Mutating a nanobody against a YqcC family protein

A valine sits in a loop of the YqcC family protein from Gammaproteobacteria, its nonpolar side chain next in sequence to a charged aspartate. This protein is the target for a nanobody, and each candidate below adds mutations to the running best, initially the starting design. All structures and outcomes are computed, with each predicted complex judged at its interface, and none is measured.

Target sequence: MTSTTPDRLYIAIAAELLDIRAEMSALQLWQSEAPCEEALASHAPFCVDTLEFTQWVQFVFLVRMHKVIEQRQPLPQSCDIAPMAEEYFKQHGGAGNALINSLRRVDDLISGRADAALKRAPLSS

Starting nanobody: QVQLQESGGGLVQPGGSLRLSCAASGSISSFYNMGWYRQPPGKQREWVATIFSGGMTFYADSVKGRFAISRDNAKNTVYLQMNDLKPEDTAVYYCNALRNGRRSWGQGTQVTVSS

Here is the predicted structure of the unmutated complex.
Amino acid sequence: MTSTTPDRLYIAIAAELLDIRAEMSALQLWQSEAPCEEALASHAPFCVDTLEFTQWVQFVFLVRMHKVIEQRQPLPQSCDIAPMAEEYFKQHGGAGNALINSLRRVDDLISGRADAALKRAPLSS
Amino acid sequence: QVQLQESGGGLVQPGGSLRLSCAASGSISSFYNMGWYRQPPGKQREWVATIFSGGMTFYADSVKGRFAISRDNAKNTVYLQMNDLKPEDTAVYYCNALRNGRRSWGQGTQVTVSS
Repeated sequence: MTSTTPDRLYIAIAAELLDIRAEMSALQLWQSEAPCEEALASHAPFCVDTLEFTQWVQFVFLVRMHKVIEQRQPLPQSCDIAPMAEEYFKQHGGAGNALINSLRRVDDLISGRADAALKRAPLSS
Repeated sequence: QVQLQESGGGLVQPGGSLRLSCAASGSISSFYNMGWYRQPPGKQREWVATIFSGGMTFYADSVKGRFAISRDNAKNTVYLQMNDLKPEDTAVYYCNALRNGRRSWGQGTQVTVSS
């Protein structure tokens, strides 16, 4: 039995995940080589002990969310990634606003703050 | 590459407090994530706490509310204030700094909590 989450929410999140990849690529933050298996297996929040934030986004968060959407698994009850993105770009200068905004929209969609984000959903929704 | 040296460990009774210090040699940029790990006797090393250069902090569930991580960027030093210590907090405590996927580790400082 599939999740009770409406298809339009999965579609909206999937669109943001594609934008996140594109935005990371434009910032030259998308890596060709994955971190080692031990680093990816961290139990710390955001793998703060083993990964840079952008590695966590690419190799942990996006991988997990694509699976959740593809298999129609239940979404997490909450998501609060944008503050980590803000912290990352504070240290690297302000080039990351588009990526931060995409992550904030995902946070809102997952956390049920989604009314504004769903208004931006594709016409087919 | 940065070198890290922990200090402040010792023997303390249950309910007591200790403050660990981790002094870094060489330059630490504001970008550096720094953290504390511990290795209890006969067990694997486990993550305790992390602080970002901007001040954001994260804690393992077992230490939340009892431990506080902080940093003094002018001194290139990270601290771990450990309050309400319990026998299960007994471990060698290691400082860690992570930058660009590379970890630097200190040599460790022993904390022993026993009555």

Numbering is sequential along each chain and follows no antibody scheme. Residues belong to the nanobody, whose binding loops are CDR1 to CDR3, unless marked as the target's.

Candidate 1. G54D/G101I replaces glycines in CDR2 and CDR3 of the starting design, which has no reliable pose from which to read contacts. Predicted affinity falls. Losing glycine's flexibility may strain the loops, but no contacts support an explanation.

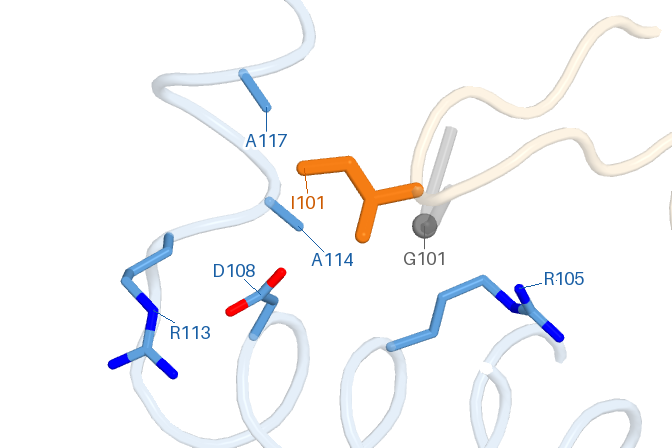
G101I near target R105, D108, R113, A114 and A117, with the old binder overlaid on the new pose, the old residue gray, the new orange and the target blue. Each close-up shows one of several predicted models, with close polar atoms joined by dashes; the text follows the consensus of the predictions, so the two can differ.

Candidate 2. F58E/R103Y trades a CDR2 ring for an acid and a CDR3 arginine for a ring, at positions with no known partners. The pair is predicted to diminish binding. The nanobody's placement remains uncertain, and so does the cause.

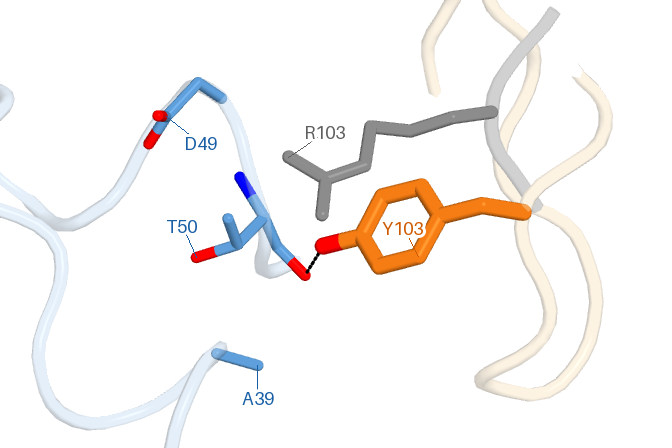
R103Y near target A39, D49 and T50.

Candidate 3. G101T/R103S puts small hydroxyl side chains at two CDR3 positions whose contacts are undefined. The result is a predicted loss, again without a dependable pose to interpret.

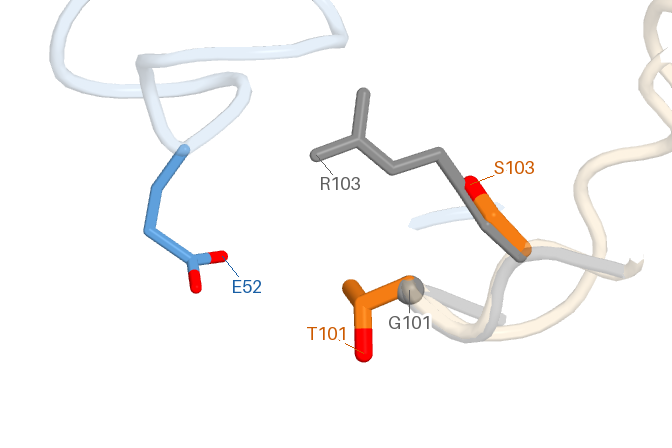
G101T/R103S near target E52, with the old binder overlaid on the new pose.

Candidate 4. M56K/F58V adds a charge and removes a ring in CDR2, where neither old residue has assignable contacts. Predicted affinity falls, with no settled pose to explain why. The starting design remains the running best.

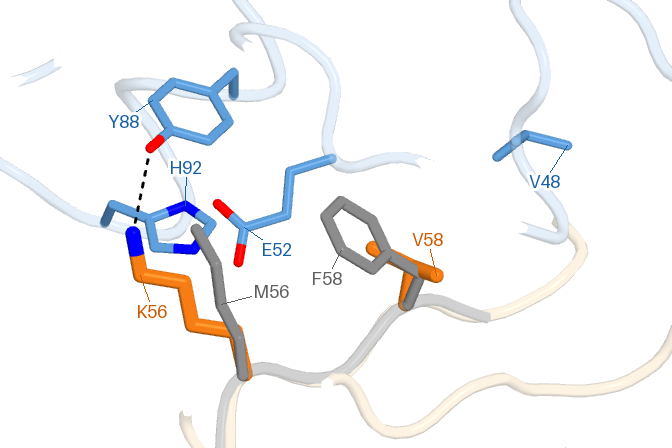
M56K/F58V near target V48, E52, Y88 and H92, with the old binder overlaid on the new pose.

Candidate 5. N33Q/F58L lengthens a CDR1 amide and makes a CDR2 aromatic residue aliphatic, both without established partners. Predicted affinity rises sharply, and a well-defined pose appears. Q33 hydrogen-bonds to the backbone of target V48, while L58 rests against the same valine. Longer reach and a better nonpolar fit may both help, although their effects cannot be separated. Both mutations are carried forward.

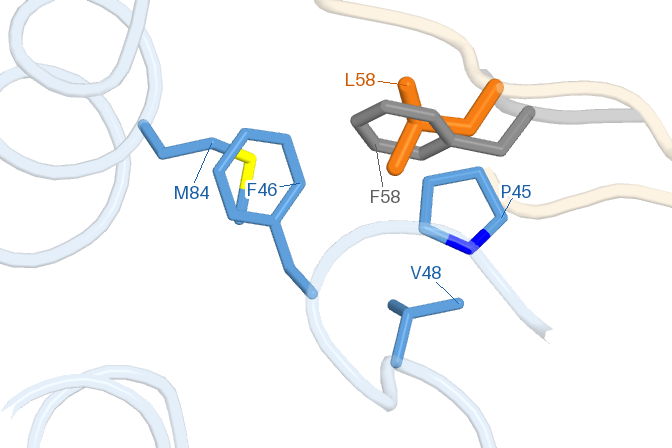
F58L near target P45, F46, V48 and M84.

Candidate 6. S53T/G55N/L98H alters S53, which lies against target Q91 and hydrogen-bonds to it; G55, which grazes target E87; and L98, which has no consistent partner. The set is predicted to boost binding and joins the running best. H98 in CDR3 hydrogen-bonds to target E52, while T53 and N55 only brush target E87. T50, F52 and L58 lose their packing against target V48. The new polar bond may outweigh these losses, though L98H is not tested alone.

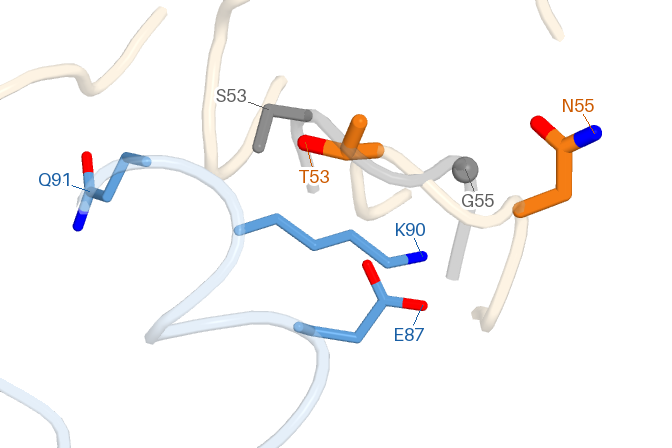
S53T/G55N near target E87, K90 and Q91.

Candidate 7. Y32W/F52M/R99K changes two rings and an arginine. Y32 lies against target E87, Y88 and Q91, F52 meets target M84 and E87, and R99 skims target Q91. A large predicted loss follows, and the pose becomes unreliable. This helical patch may fit the original rings better than a bulkier indole or a flexible methionine.

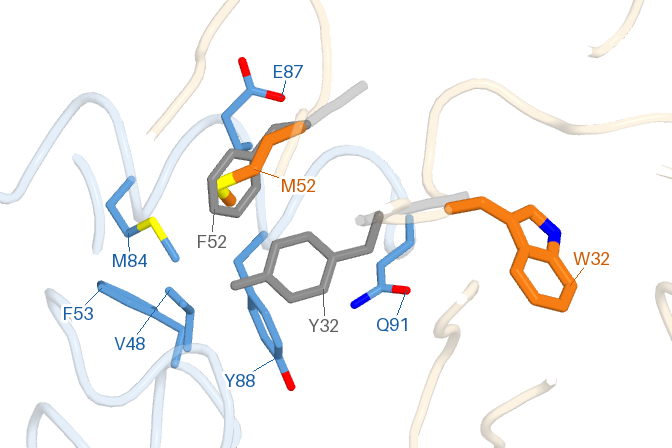
Y32W/F52M overlaid on the earlier pose, near target V48, M84, E87, Y88 and Q91.

Candidate 8. F31I/T53I places isoleucines at F31, which makes no lasting contact, and T53, which lightly touches target E87. Predicted affinity rises, and both mutations are kept. I31 still lacks a steady partner, but I53 leans on target K90, and F52 regains target V48. Isoleucine plausibly suits the hydrocarbon stem of that lysine, although an indirect contribution from I31 remains possible.

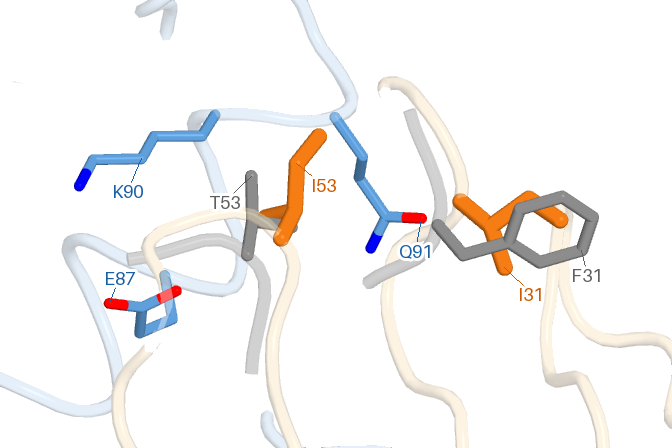
F31I/T53I with target E87, K90 and Q91.

Candidate 9. M56V/L58Q/R103E changes M56, which covers target P83, M84 and E87; L58, now against target P45; and R103, which hydrogen-bonds to the backbone of target V48. Predicted affinity falls steeply, leaving no trustworthy pose. Any of the mutations could contribute: valine lacks methionine's reach, glutamine is a polar partner for proline, and glutamate cannot donate arginine's hydrogen bond.

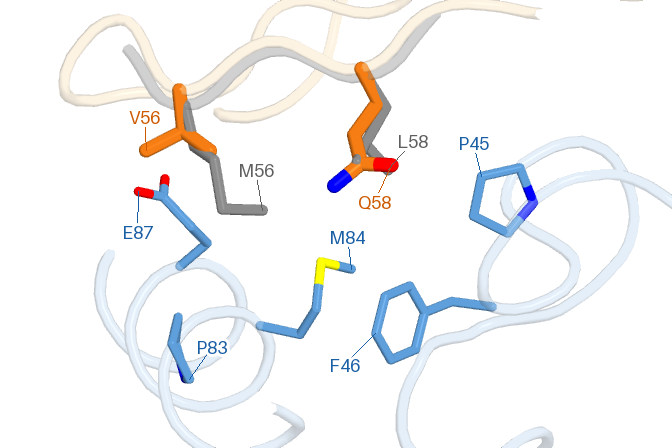
M56V/L58Q overlaid on the earlier pose, near target P45, F46, P83, M84 and E87.

Candidate 10. F52Y/L58R adds a hydroxyl to the ring touching target V48, M84 and E87, and replaces the leucine beside target P45. The pair is predicted to diminish binding greatly, and the nanobody can no longer be placed reliably. A likely cost is burying polar groups against nonpolar side chains that cannot replace their bonds to water.

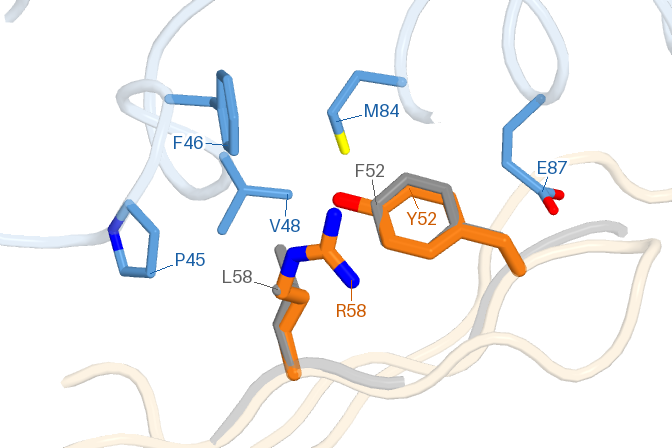
F52Y/L58R overlaid on the earlier pose, near target P45, F46, V48, M84 and E87.

Candidate 11. F52L/N55G removes the ring that meets target V48, M84 and E87, along with an amide grazing target E87. Predicted affinity is essentially unchanged, so the running best stands. L52 keeps target M84 and E87 but loses target V48, G55 still brushes target E87, and I53 gains target Q91. Position 52 seems to tolerate a nonaromatic hydrophobic residue, at least in this combination.

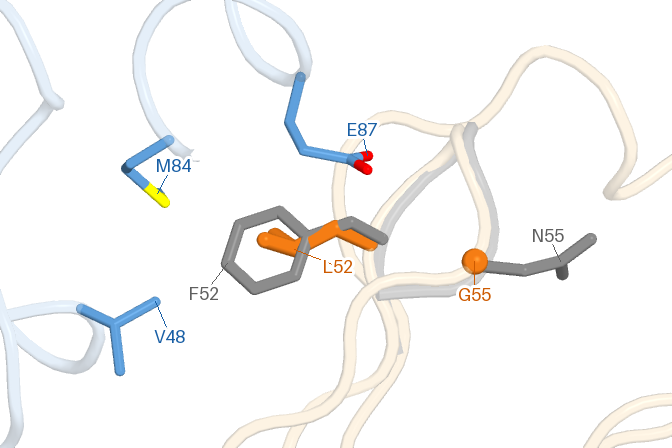
F52L/N55G near target V48, M84 and E87.

Candidate 12. T50E/I53V/R103N alters T50, at the edge of target V48; I53, against target K90; and R103, bonded to the backbone of target V48. The predicted loss is large, and the pose turns uncertain. Adding an acid while removing a positive charge may be unfavorable near a loop bearing target D49 and E52. The shorter residues at 53 and 103 may also miss their partners.

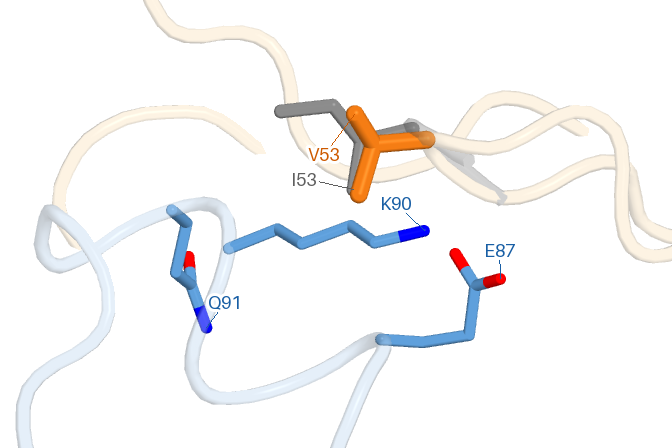
I53V overlaid on the earlier pose, near target E87, K90 and Q91.

Candidate 13. Y32A/N100L removes the ring lying on target E87, Y88 and Q91 and replaces an asparagine that just reaches target Q91. Predicted affinity falls sharply. A32 retains only a glancing contact with target Q91. L100 settles against that glutamine and the G101 backbone hydrogen-bonds to target E52, but these additions apparently cannot replace the tyrosine's broad surface.

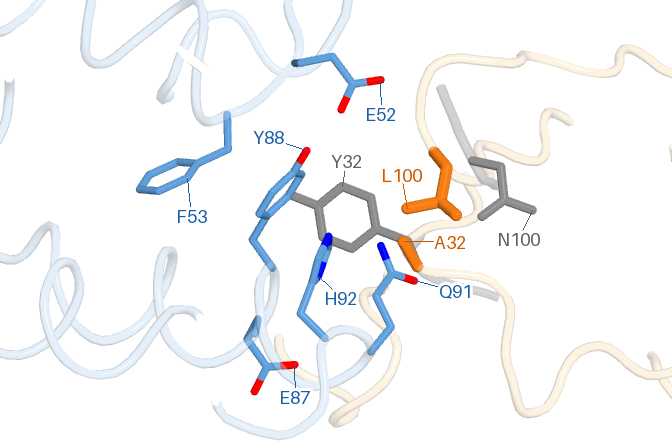
Y32A/N100L near target E52, E87, Y88, Q91 and H92.

Candidate 14. Y32A/H98Y takes the same ring away from target E87, Y88 and Q91 and enlarges the histidine bonded to target E52. The outcome is a large predicted loss. Y98 both hydrogen-bonds to target E52 and packs against it, whereas A32 merely skims target Q91. Y32A, shared with candidate 13, is the likely cause, though it is never tested alone.

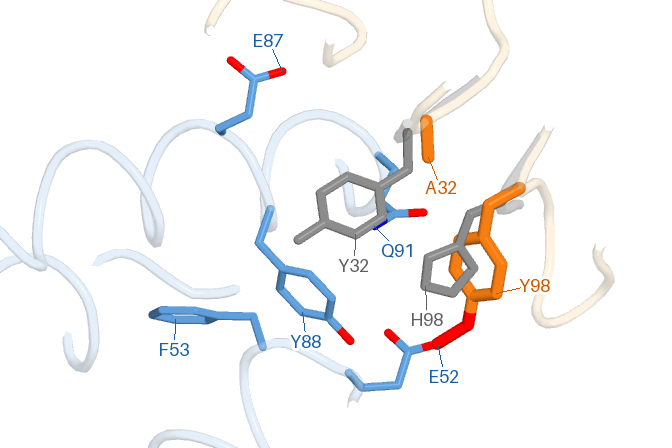
Y32A/H98Y near target E52, F53, E87, Y88 and Q91.

Candidate 15. T50I/F52L changes the threonine grazing target V48 and the ring contacting target V48, M84 and E87. The pair is predicted to diminish binding. I50 now packs against target V48, while L52 keeps only target M84 and E87. I53 gains target E87, and the N100 backbone hydrogen-bonds to target Q91. These contacts do not explain the loss. Comparison with candidate 11 casts suspicion on T50I, but that candidate also carries N55G.

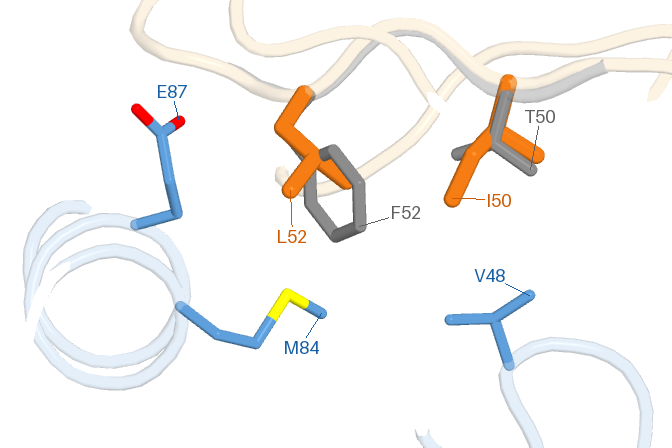
T50I/F52L near target V48, M84 and E87.

Candidate 16. Y32L/M56R/H98N replaces the tyrosine on target E87, Y88 and Q91, the methionine on target P83, M84 and E87, and the histidine bonded to target E52. Predicted affinity falls. N98 preserves the hydrogen bond, and Q33 recovers its earlier bond to the backbone of target V48. However, L32 loses target E87 and R56 loses target M84, so thinner coverage of the helix is a plausible reason.

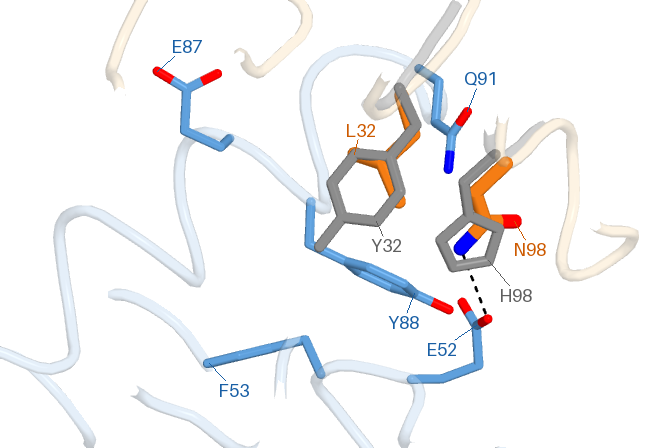
Y32L/H98N near target E52, F53, E87, Y88 and Q91.

The overall best is candidate 8, which differs from the start by F31I/N33Q/S53I/G55N/F58L/L98H. It has a confidently modelled interface and a large predicted gain over the starting design.

Final nanobody: QVQLQESGGGLVQPGGSLRLSCAASGSISSIYQMGWYRQPPGKQREWVATIFIGNMTLYADSVKGRFAISRDNAKNTVYLQMNDLKPEDTAVYYCNAHRNGRRSWGQGTQVTVSS

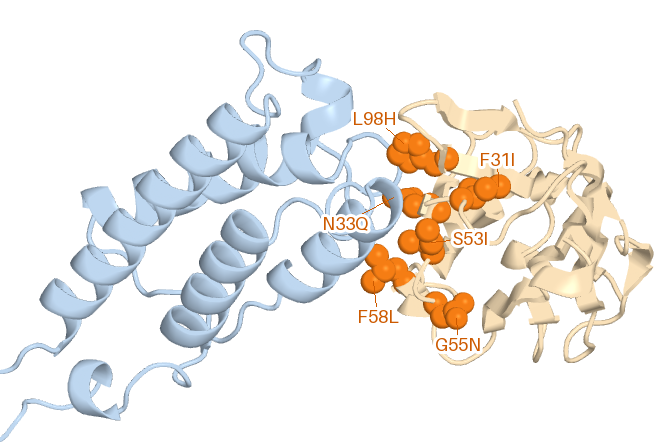
The whole final complex, with the target pale blue, the nanobody pale orange and the side chains that differ from the start as orange spheres.

The predictions favor a binder that spans two parts of this target. Along the target's helical stretch from P83 to Q91, they favor broad, largely nonpolar side chains: tyrosine at 32 against target E87, Y88 and Q91, phenylalanine or perhaps leucine at 52 against target M84 and E87, isoleucine at 53 against target K90, and methionine at 56 over target P83, M84 and E87. The G54 backbone adds a hydrogen bond to target E87.

Along the target's loop from A44 to E52, they favor leucine at 58 against target P45, a hydrogen-bonding residue such as histidine at 98 for target E52, and arginine at 103 to reach the backbone of target V48. The framework rings, never mutated here, also take part: Y37 meets target D49, and W47 covers target A44, P45, V48 and D49.

Because every mutation comes with others, the cautions apply most firmly to the combinations tried. The predictions disfavor shrinking Y32, replacing R103, enlarging T50, and placing charged or more polar side chains at 52, 56 and 58. Extra contacts elsewhere do not make up for lost coverage of the helix in these models.